The nanobody covers a mixed surface on PrtN, a transcriptional regulator of pyocin genes from Gammaproteobacteria. The site runs from an N-terminal helix, across a small hydrophobic patch, to an acidic loop and the start of a later helix.

Target sequence: MPRQETVELVYRIFGDVLVPLEQVRERWFRNLNKENFSKALACGRIALPVTTLDDSHKAMQFVALDHLAAYVDQRANQAG

Starting nanobody: EVQLAESGGGLVEPGGSLRLSCAASGRTSGIHIMGWGRQAPGKQRELVATILDSGITIYVDSVKGRFTISRDNAKNTVYLQMNSLKPEDTAVYYCNAVRRLTPYTARLSWGQGTQVTVSS

This is the structural model for those sequences.
Amino acid sequence: MPRQETVELVYRIFGDVLVPLEQVRERWFRNLNKENFSKALACGRIALPVTTLDDSHKAMQFVALDHLAAYVDQRANQAG
Amino acid sequence: EVQLAESGGGLVEPGGSLRLSCAASGRTSGIHIMGWGRQAPGKQRELVATILDSGITIYVDSVKGRFTISRDNAKNTVYLQMNSLKPEDTAVYYCNAVRRLTPYTARLSWGQGTQVTVSS
């Protein structure tokens, strides 16, 4: 469960409850191109759940706000 | 599909209060985020308040301390208590919900909106 202040920070950064996956890559994983970012997500090196909207538009992948905040908190805990 | 029904909007004087309600019906299992956005005339819709199934709430800075979001899980209903209302709060307020369908698939739904007008 993410901390309140982390949720507030991520919300301020992205301004959305479902953040397009490319925005996440551009802001937090710029060192990875789209293909390598996708592979890192698929294999679990980046522990960040990816969400596709139900209406099956393949180009539309998102990360939910709570999952982004949880990722940030998880990384901080692992470093410390 | 999830259907969201907002109520509680209206005309109120500056400094007044309103309580918005949003009832979710239909396929409501898996809803893990609910919240409120608003759109003033000629402006983009902005998120106002969000509540996670963990109970964590977030607010845009302009309403922090004045608005309170809460959720009644038994009724699948989210509320927005709006106090100390200002003319700049005038907007159509939309309820939203994110429902997780699978670990990898979700549905985002928006309601039809309810008008809030703050004017003397």

All structures here are models, and every effect on binding is computed rather than measured. Residues are numbered sequentially along each chain, not by an antibody scheme.

At the start, binder CDR2 lies against target Gln4, Val7 and Tyr11, while CDR3 follows the target loop around Thr52 and Asp54. Each round applies two mutations to the parent, the best binder design so far.

## Round 1: positions 58 and 105

I58V with T105R scores far above the starting design. In CDR2, Val58 keeps the contacts of isoleucine with target Val7 and Tyr11 and adds Glu8. Binder Thr50 now packs against Tyr11 and hydrogen-bonds to it, as though the smaller valine lets CDR2 settle onto the helix. In CDR3, Thr105 only grazed the target loop, whereas Arg105 forms a salt bridge with its Asp54. Either mutation could drive the gain, and both pass into the new parent.

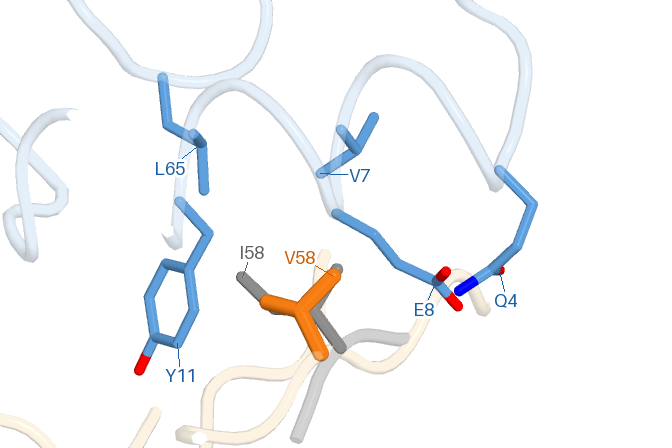
I58V is shown beside target Val7, Glu8 and Tyr11, with the old side chain gray, the new one orange and target residues blue. Only one of the repeated predictions is pictured each time, with dashes for its possible hydrogen bonds; the description keeps to bonds found in a majority of the models.

## Round 2: positions 33 and 50

The pair I33V and T50G is predicted to weaken binding. Val33 in CDR1 still rests on target Val17, as isoleucine did. Gly50 has no side chain to replace the threonine's hydrogen bond to target Tyr11 or its packing against Tyr11 and Val17. That loss is the likelier cost, and the parent stays.

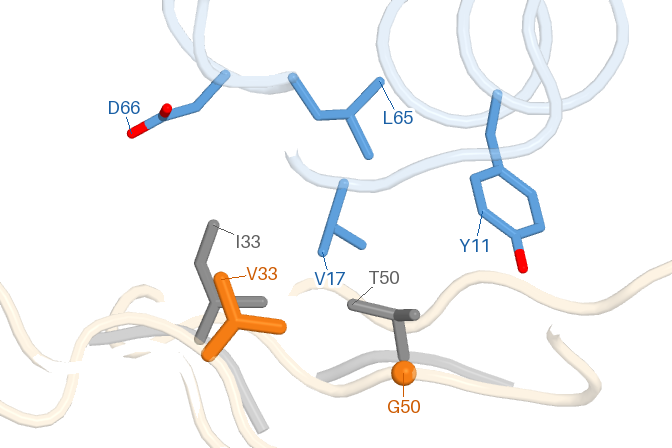
T50G and I33V appear with target Tyr11, Val17, Leu65 and Asp66.

## Round 3: positions 58 and 101

With V58L and L101K, the design scores below the parent. Leu58 reaches the same three helix residues as valine, but binder Thr50 loses its hold on target Tyr11, perhaps because the longer side chain props CDR2 away. In CDR3, Lys101 adds a salt bridge to target Asp54, which leucine merely lay against. The extra charge pair does not rescue the design, and neither mutation is kept.

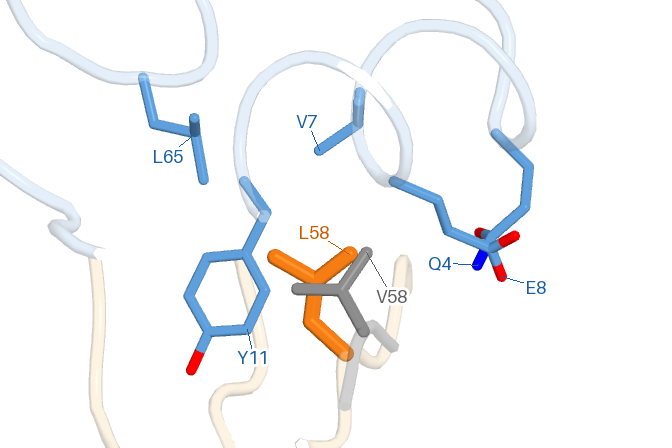
V58L is drawn with target Val7, Glu8 and Tyr11.

## Round 4: positions 103 and 107

P103F and R107P together are predicted to diminish binding sharply. In the parent's CDR3, Pro103 has no lasting contact and Arg107 forms a salt bridge with target Asp54. The mutant cannot be placed reliably on the target, so it offers no contacts to interpret. Removing one proline and adding another may distort the loop. Both mutations are dropped.

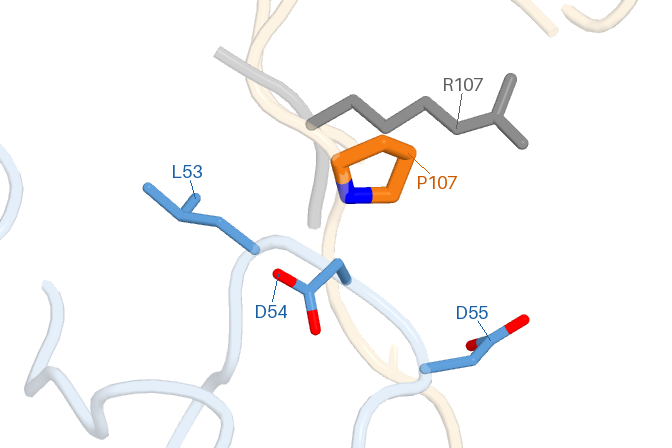
R107P is shown with target Leu53, Asp54 and Asp55.

## Round 5: positions 50 and 58

The T50Q and V58N variant scores far below the parent. The binder docks differently, with both CDR2 positions leaving the target helix. Gln50 gives up target Tyr11 and lies on Val17 and Leu18, while binder Asn58 hydrogen-bonds to target Asp16 and touches Val17. Polar amides seem poor substitutes for the compact, branched side chains that fit the helix face. The parent is retained.

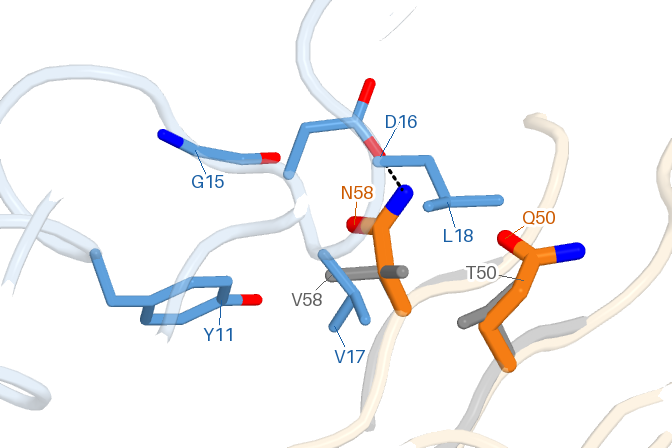
V58N and T50Q appear near target Tyr11, Asp16, Val17 and Leu18, with the old binder laid onto the new pose.

## Round 6: positions 57 and 104

T57I plus Y104F leaves predicted binding about the same. Binder residue 57 in CDR2 keeps its backbone hydrogen bond to target Gln4, and residue 104 in CDR3 keeps its backbone pairing with target Thr52. Both work through the main chain, which probably explains why these swaps are tolerated. Neither is carried forward.

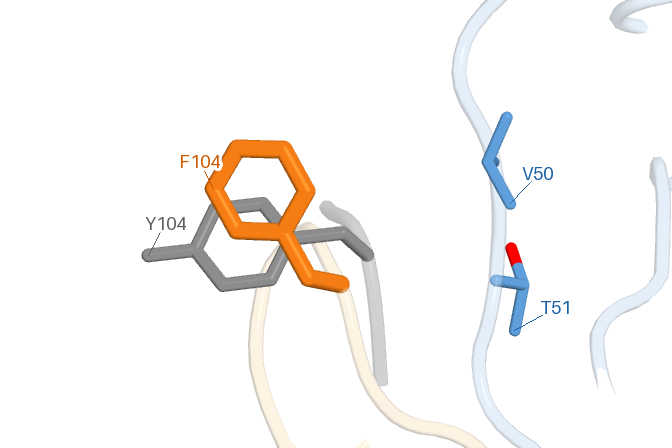
Y104F is drawn beside target Val50 and Thr51.

## Round 7: positions 100 and 106

Combining R100G with A106V is predicted to weaken binding. In CDR3, Val106 preserves the alanine's backbone bonds to target Thr52 and Asp54, and adds contacts with Leu18 and Thr51. Binder Arg100 only brushed target Ala64, Asp66 and His67, and glycine makes no stable contact. These contacts do not explain the decline, though glycine may loosen the loop. The parent stands.

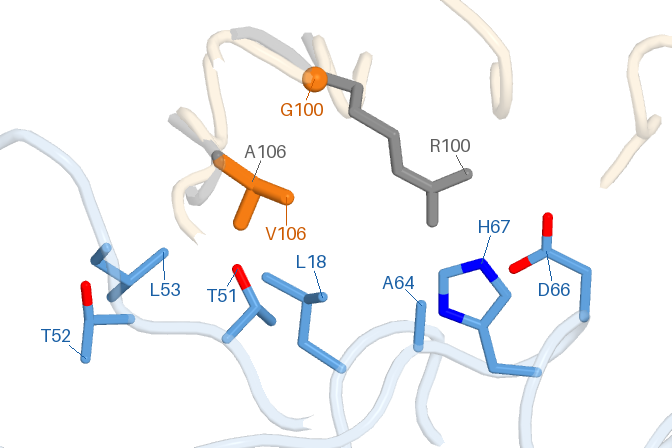
A106V and R100G are shown among target Leu18, Thr51, Thr52, Asp66 and His67.

## Round 8: positions 32 and 105

H32R with R105S scores level with the parent. In CDR1, Arg32 turns a glancing contact with target Asp66 into a salt bridge and hydrogen-bonds to His67. In CDR3, Ser105 trades the salt bridge with target Asp54 for a hydrogen bond to Asp55. A gain at one site may offset a loss at the other, and the parent is unchanged.

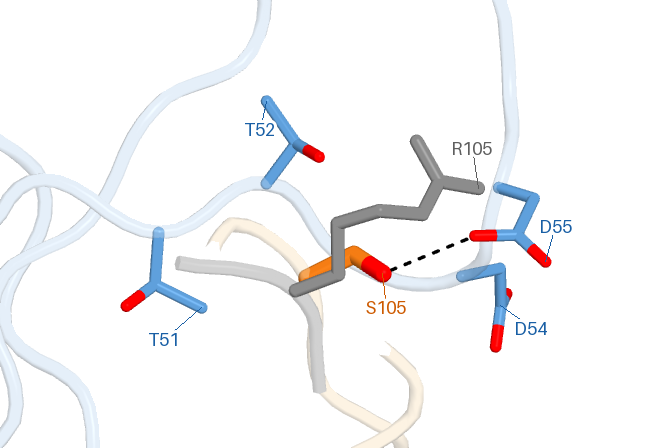
R105S appears with target Thr51, Thr52, Asp54 and Asp55.

## Round 9: positions 58 and 100

V58I and R100H are predicted to weaken binding greatly. Restoring isoleucine removes the contact with target Glu8, and binder Thr50 again lets go of target Tyr11, as it did with leucine at 58. Binder His100 gains packing and a hydrogen bond with target His67. The recurring Tyr11 loss points to excess bulk at 58, although the histidine may share the cost. Neither mutation is kept.

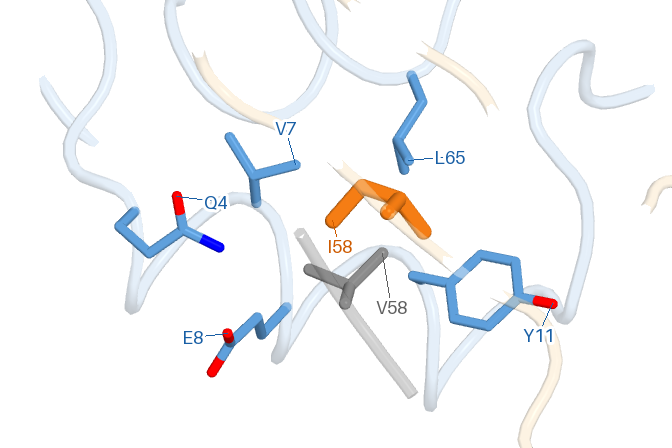
V58I is drawn against target Val7, Glu8 and Tyr11.

## Round 10: positions 50 and 59

Carrying T50I and Y59R, the binder scores far below the parent. Its Ile50 still meets target Val17, but lacks the hydroxyl to bond with Tyr11 and no longer packs against that ring. Also in CDR2, Tyr59 only skimmed Tyr11, and arginine finds no lasting partner. Losing the small polar threonine is again a plausible cause. Both mutations are discarded.

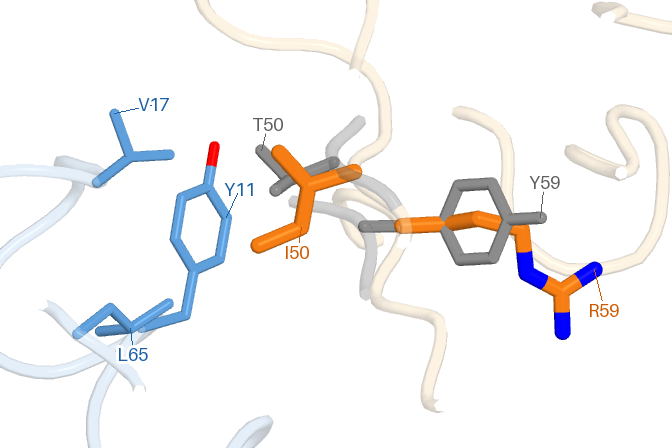
T50I and Y59R are shown with target Tyr11, Val17 and Leu65.

## Round 11: positions 58 and 101

V58S paired with L101F is predicted to diminish binding severely. The binder takes a different pose, in which Ser58 leaves the helix to touch target Asp16 and hydrogen-bond to the Val17 backbone. Binder Phe101 loses the leucine's contact with target Asp54. As with asparagine, a polar residue at 58 accompanies a new pose, suggesting that this position is a hydrophobic anchor. The parent stays.

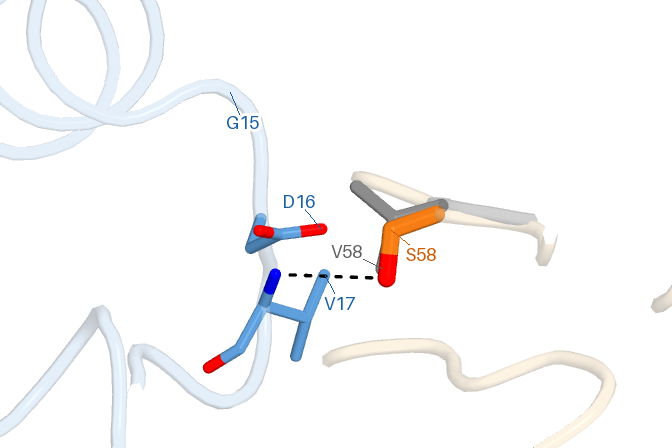
V58S appears beside target Gly15, Asp16 and Val17, with the old binder laid onto the new pose.

## Round 12: positions 106 and 107

Together, A106D and R107S are predicted to boost binding. In CDR3, Asp106 keeps the backbone pairing with target Thr52, gives up that with Asp54, and gains packing and hydrogen bonds with Thr51, whose hydroxyl suits a carboxylate. Binder Ser107 loses the arginine's salt bridge to Asp54 and only grazes target Leu53.

Elsewhere, binder Ile33 and Leu52 reach target Asp66, and binder Val98 reaches target Val17. A closer overall fit may outweigh the lost salt bridge. Both mutations enter the new parent.

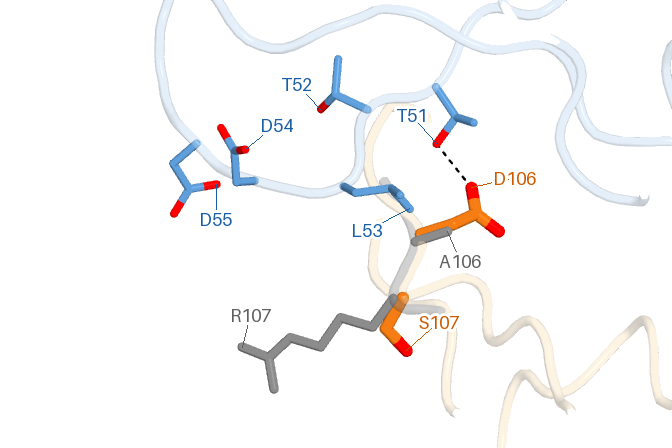
A106D and R107S are drawn along target residues Thr51 to Asp55.

## Round 13: positions 105 and 108

R105W with L108F scores far below the new parent. In that parent, Arg105 lies along target Leu53 and Asp54, hydrogen-bonds to Thr51 and the Leu53 backbone, and forms a salt bridge with Asp55. Trp105 instead rests on target Val50, while binder Phe108 adds target Leu53 to its Leu18 contact. The pose shifts, and binder Leu47 and Thr50 lose contacts with target Tyr11. Aromatic bulk in CDR3 may therefore disturb the other side of the interface. Neither mutation is retained.

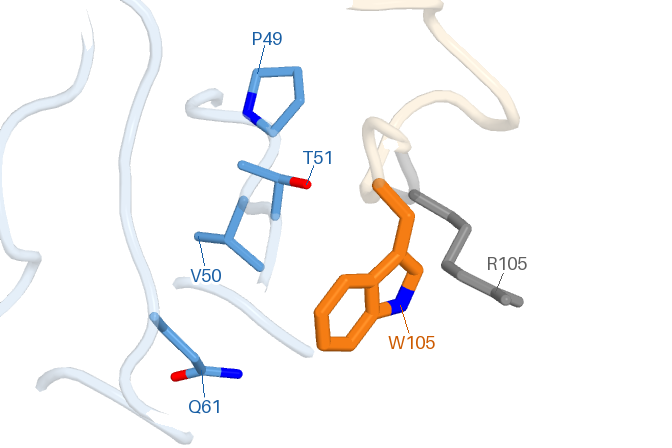
R105W is shown near target Pro49, Val50, Thr51 and Gln61, with the old binder laid onto the new pose.

## Round 14: positions 104 and 105

The mutations Y104N and R105Y are predicted to weaken binding. Binder Asn104 maintains the backbone pairing with target Thr52 and adds a backbone bond to Thr51. Binder Tyr105 still covers target Leu53 and Asp54, but loses the Asp55 salt bridge and the bond to the Leu53 backbone. Packing alone apparently cannot replace arginine's polar contacts, and the parent stands.

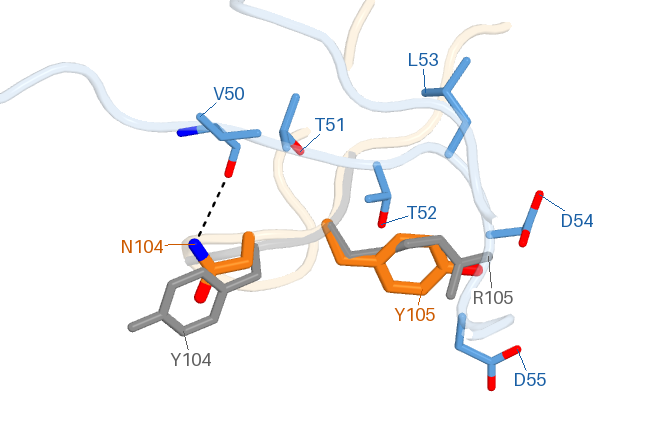
R105Y and Y104N appear with target residues Val50 to Asp55.

## Round 15: positions 104 and 105 again

Y104I combined with R105T scores below the parent. Binder Ile104 also preserves the backbone pairing with target Thr52. The short, neutral Thr105 keeps only its backbone bond to target Thr51, with nothing reaching Leu53, Asp54 or Asp55. The missing arginine is again the likelier cause, and both mutations are dropped.

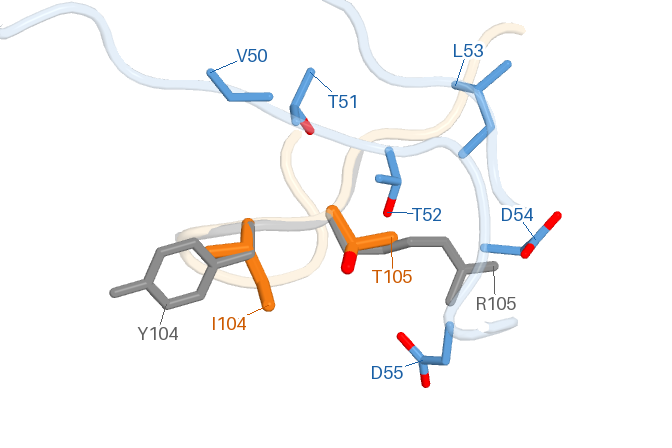
R105T and Y104I are drawn beside target residues Val50 to Asp55.

## Round 16: positions 101 and 102

Predicted binding is essentially unchanged by L101I and T102N. Neither CDR3 position holds a persistent target contact in this parent or in the mutant, so there seems little to gain or lose. The parent is kept.

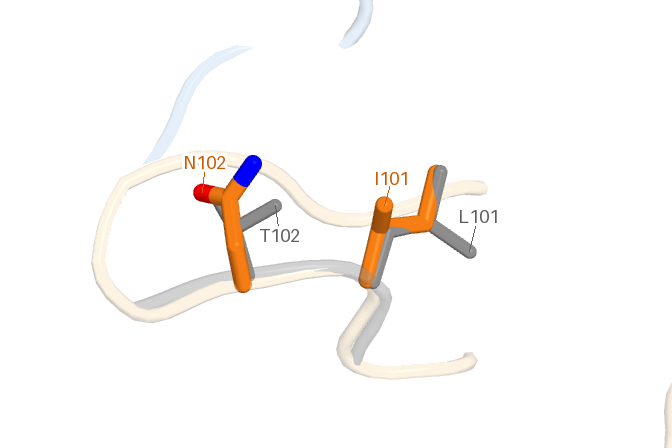
L101I and T102N are shown with no target residue close enough to draw.

## The final design and what the predictions favor

The best design is the round 12 parent, which carries I58V, T105R, A106D and R107S. It scores far above the start, and its interface is modelled with confidence.

Final nanobody: EVQLAESGGGLVEPGGSLRLSCAASGRTSGIHIMGWGRQAPGKQRELVATILDSGITVYVDSVKGRFTISRDNAKNTVYLQMNSLKPEDTAVYYCNAVRRLTPYRDSLSWGQGTQVTVSS

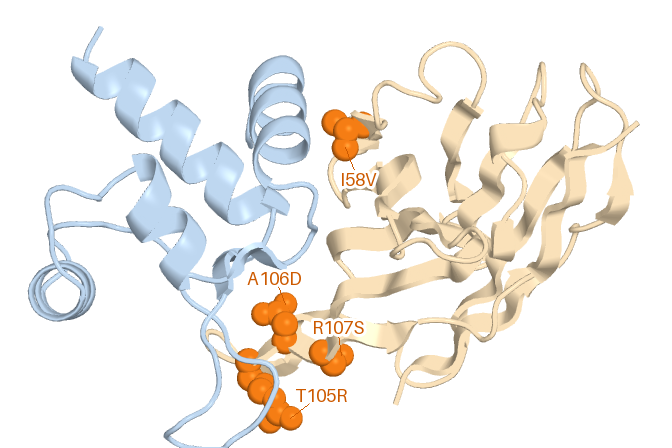
The final complex shows the target in pale blue and the binder in pale orange, with side chains that differ from the start as orange spheres.

Because mutations come in pairs, preferences at single positions are inferences. Against the target's N-terminal helix, the predictions favor a snug fit of small, branched side chains. Binder Val58 covers target Val7, Glu8 and Tyr11, while binder Thr50 supplies a hydroxyl for Tyr11 and packs against Val17. Binder Ile33, Val98 and Leu108 provide nonpolar cover for target Val17 and Leu18.

Along the acidic loop, the predictions favor backbone pairing with target Thr52, supported by polar side chains. Binder position 104 keeps that pairing with every side chain tried. Position 105 suits a long, positive arginine that reaches target Asp54 or Asp55. Binder Asp106, which bonds to target Thr51, is favored in combination with a small serine at 107.

The predictions argue against larger or polar residues at binder position 58, replacing Thr50, moving prolines within CDR3, and placing bulky aromatics at 105 and 108 together. An added salt bridge or hydrogen bond is no assurance of a predicted gain, and the favored designs hold the target's helix and acidic loop at the same time.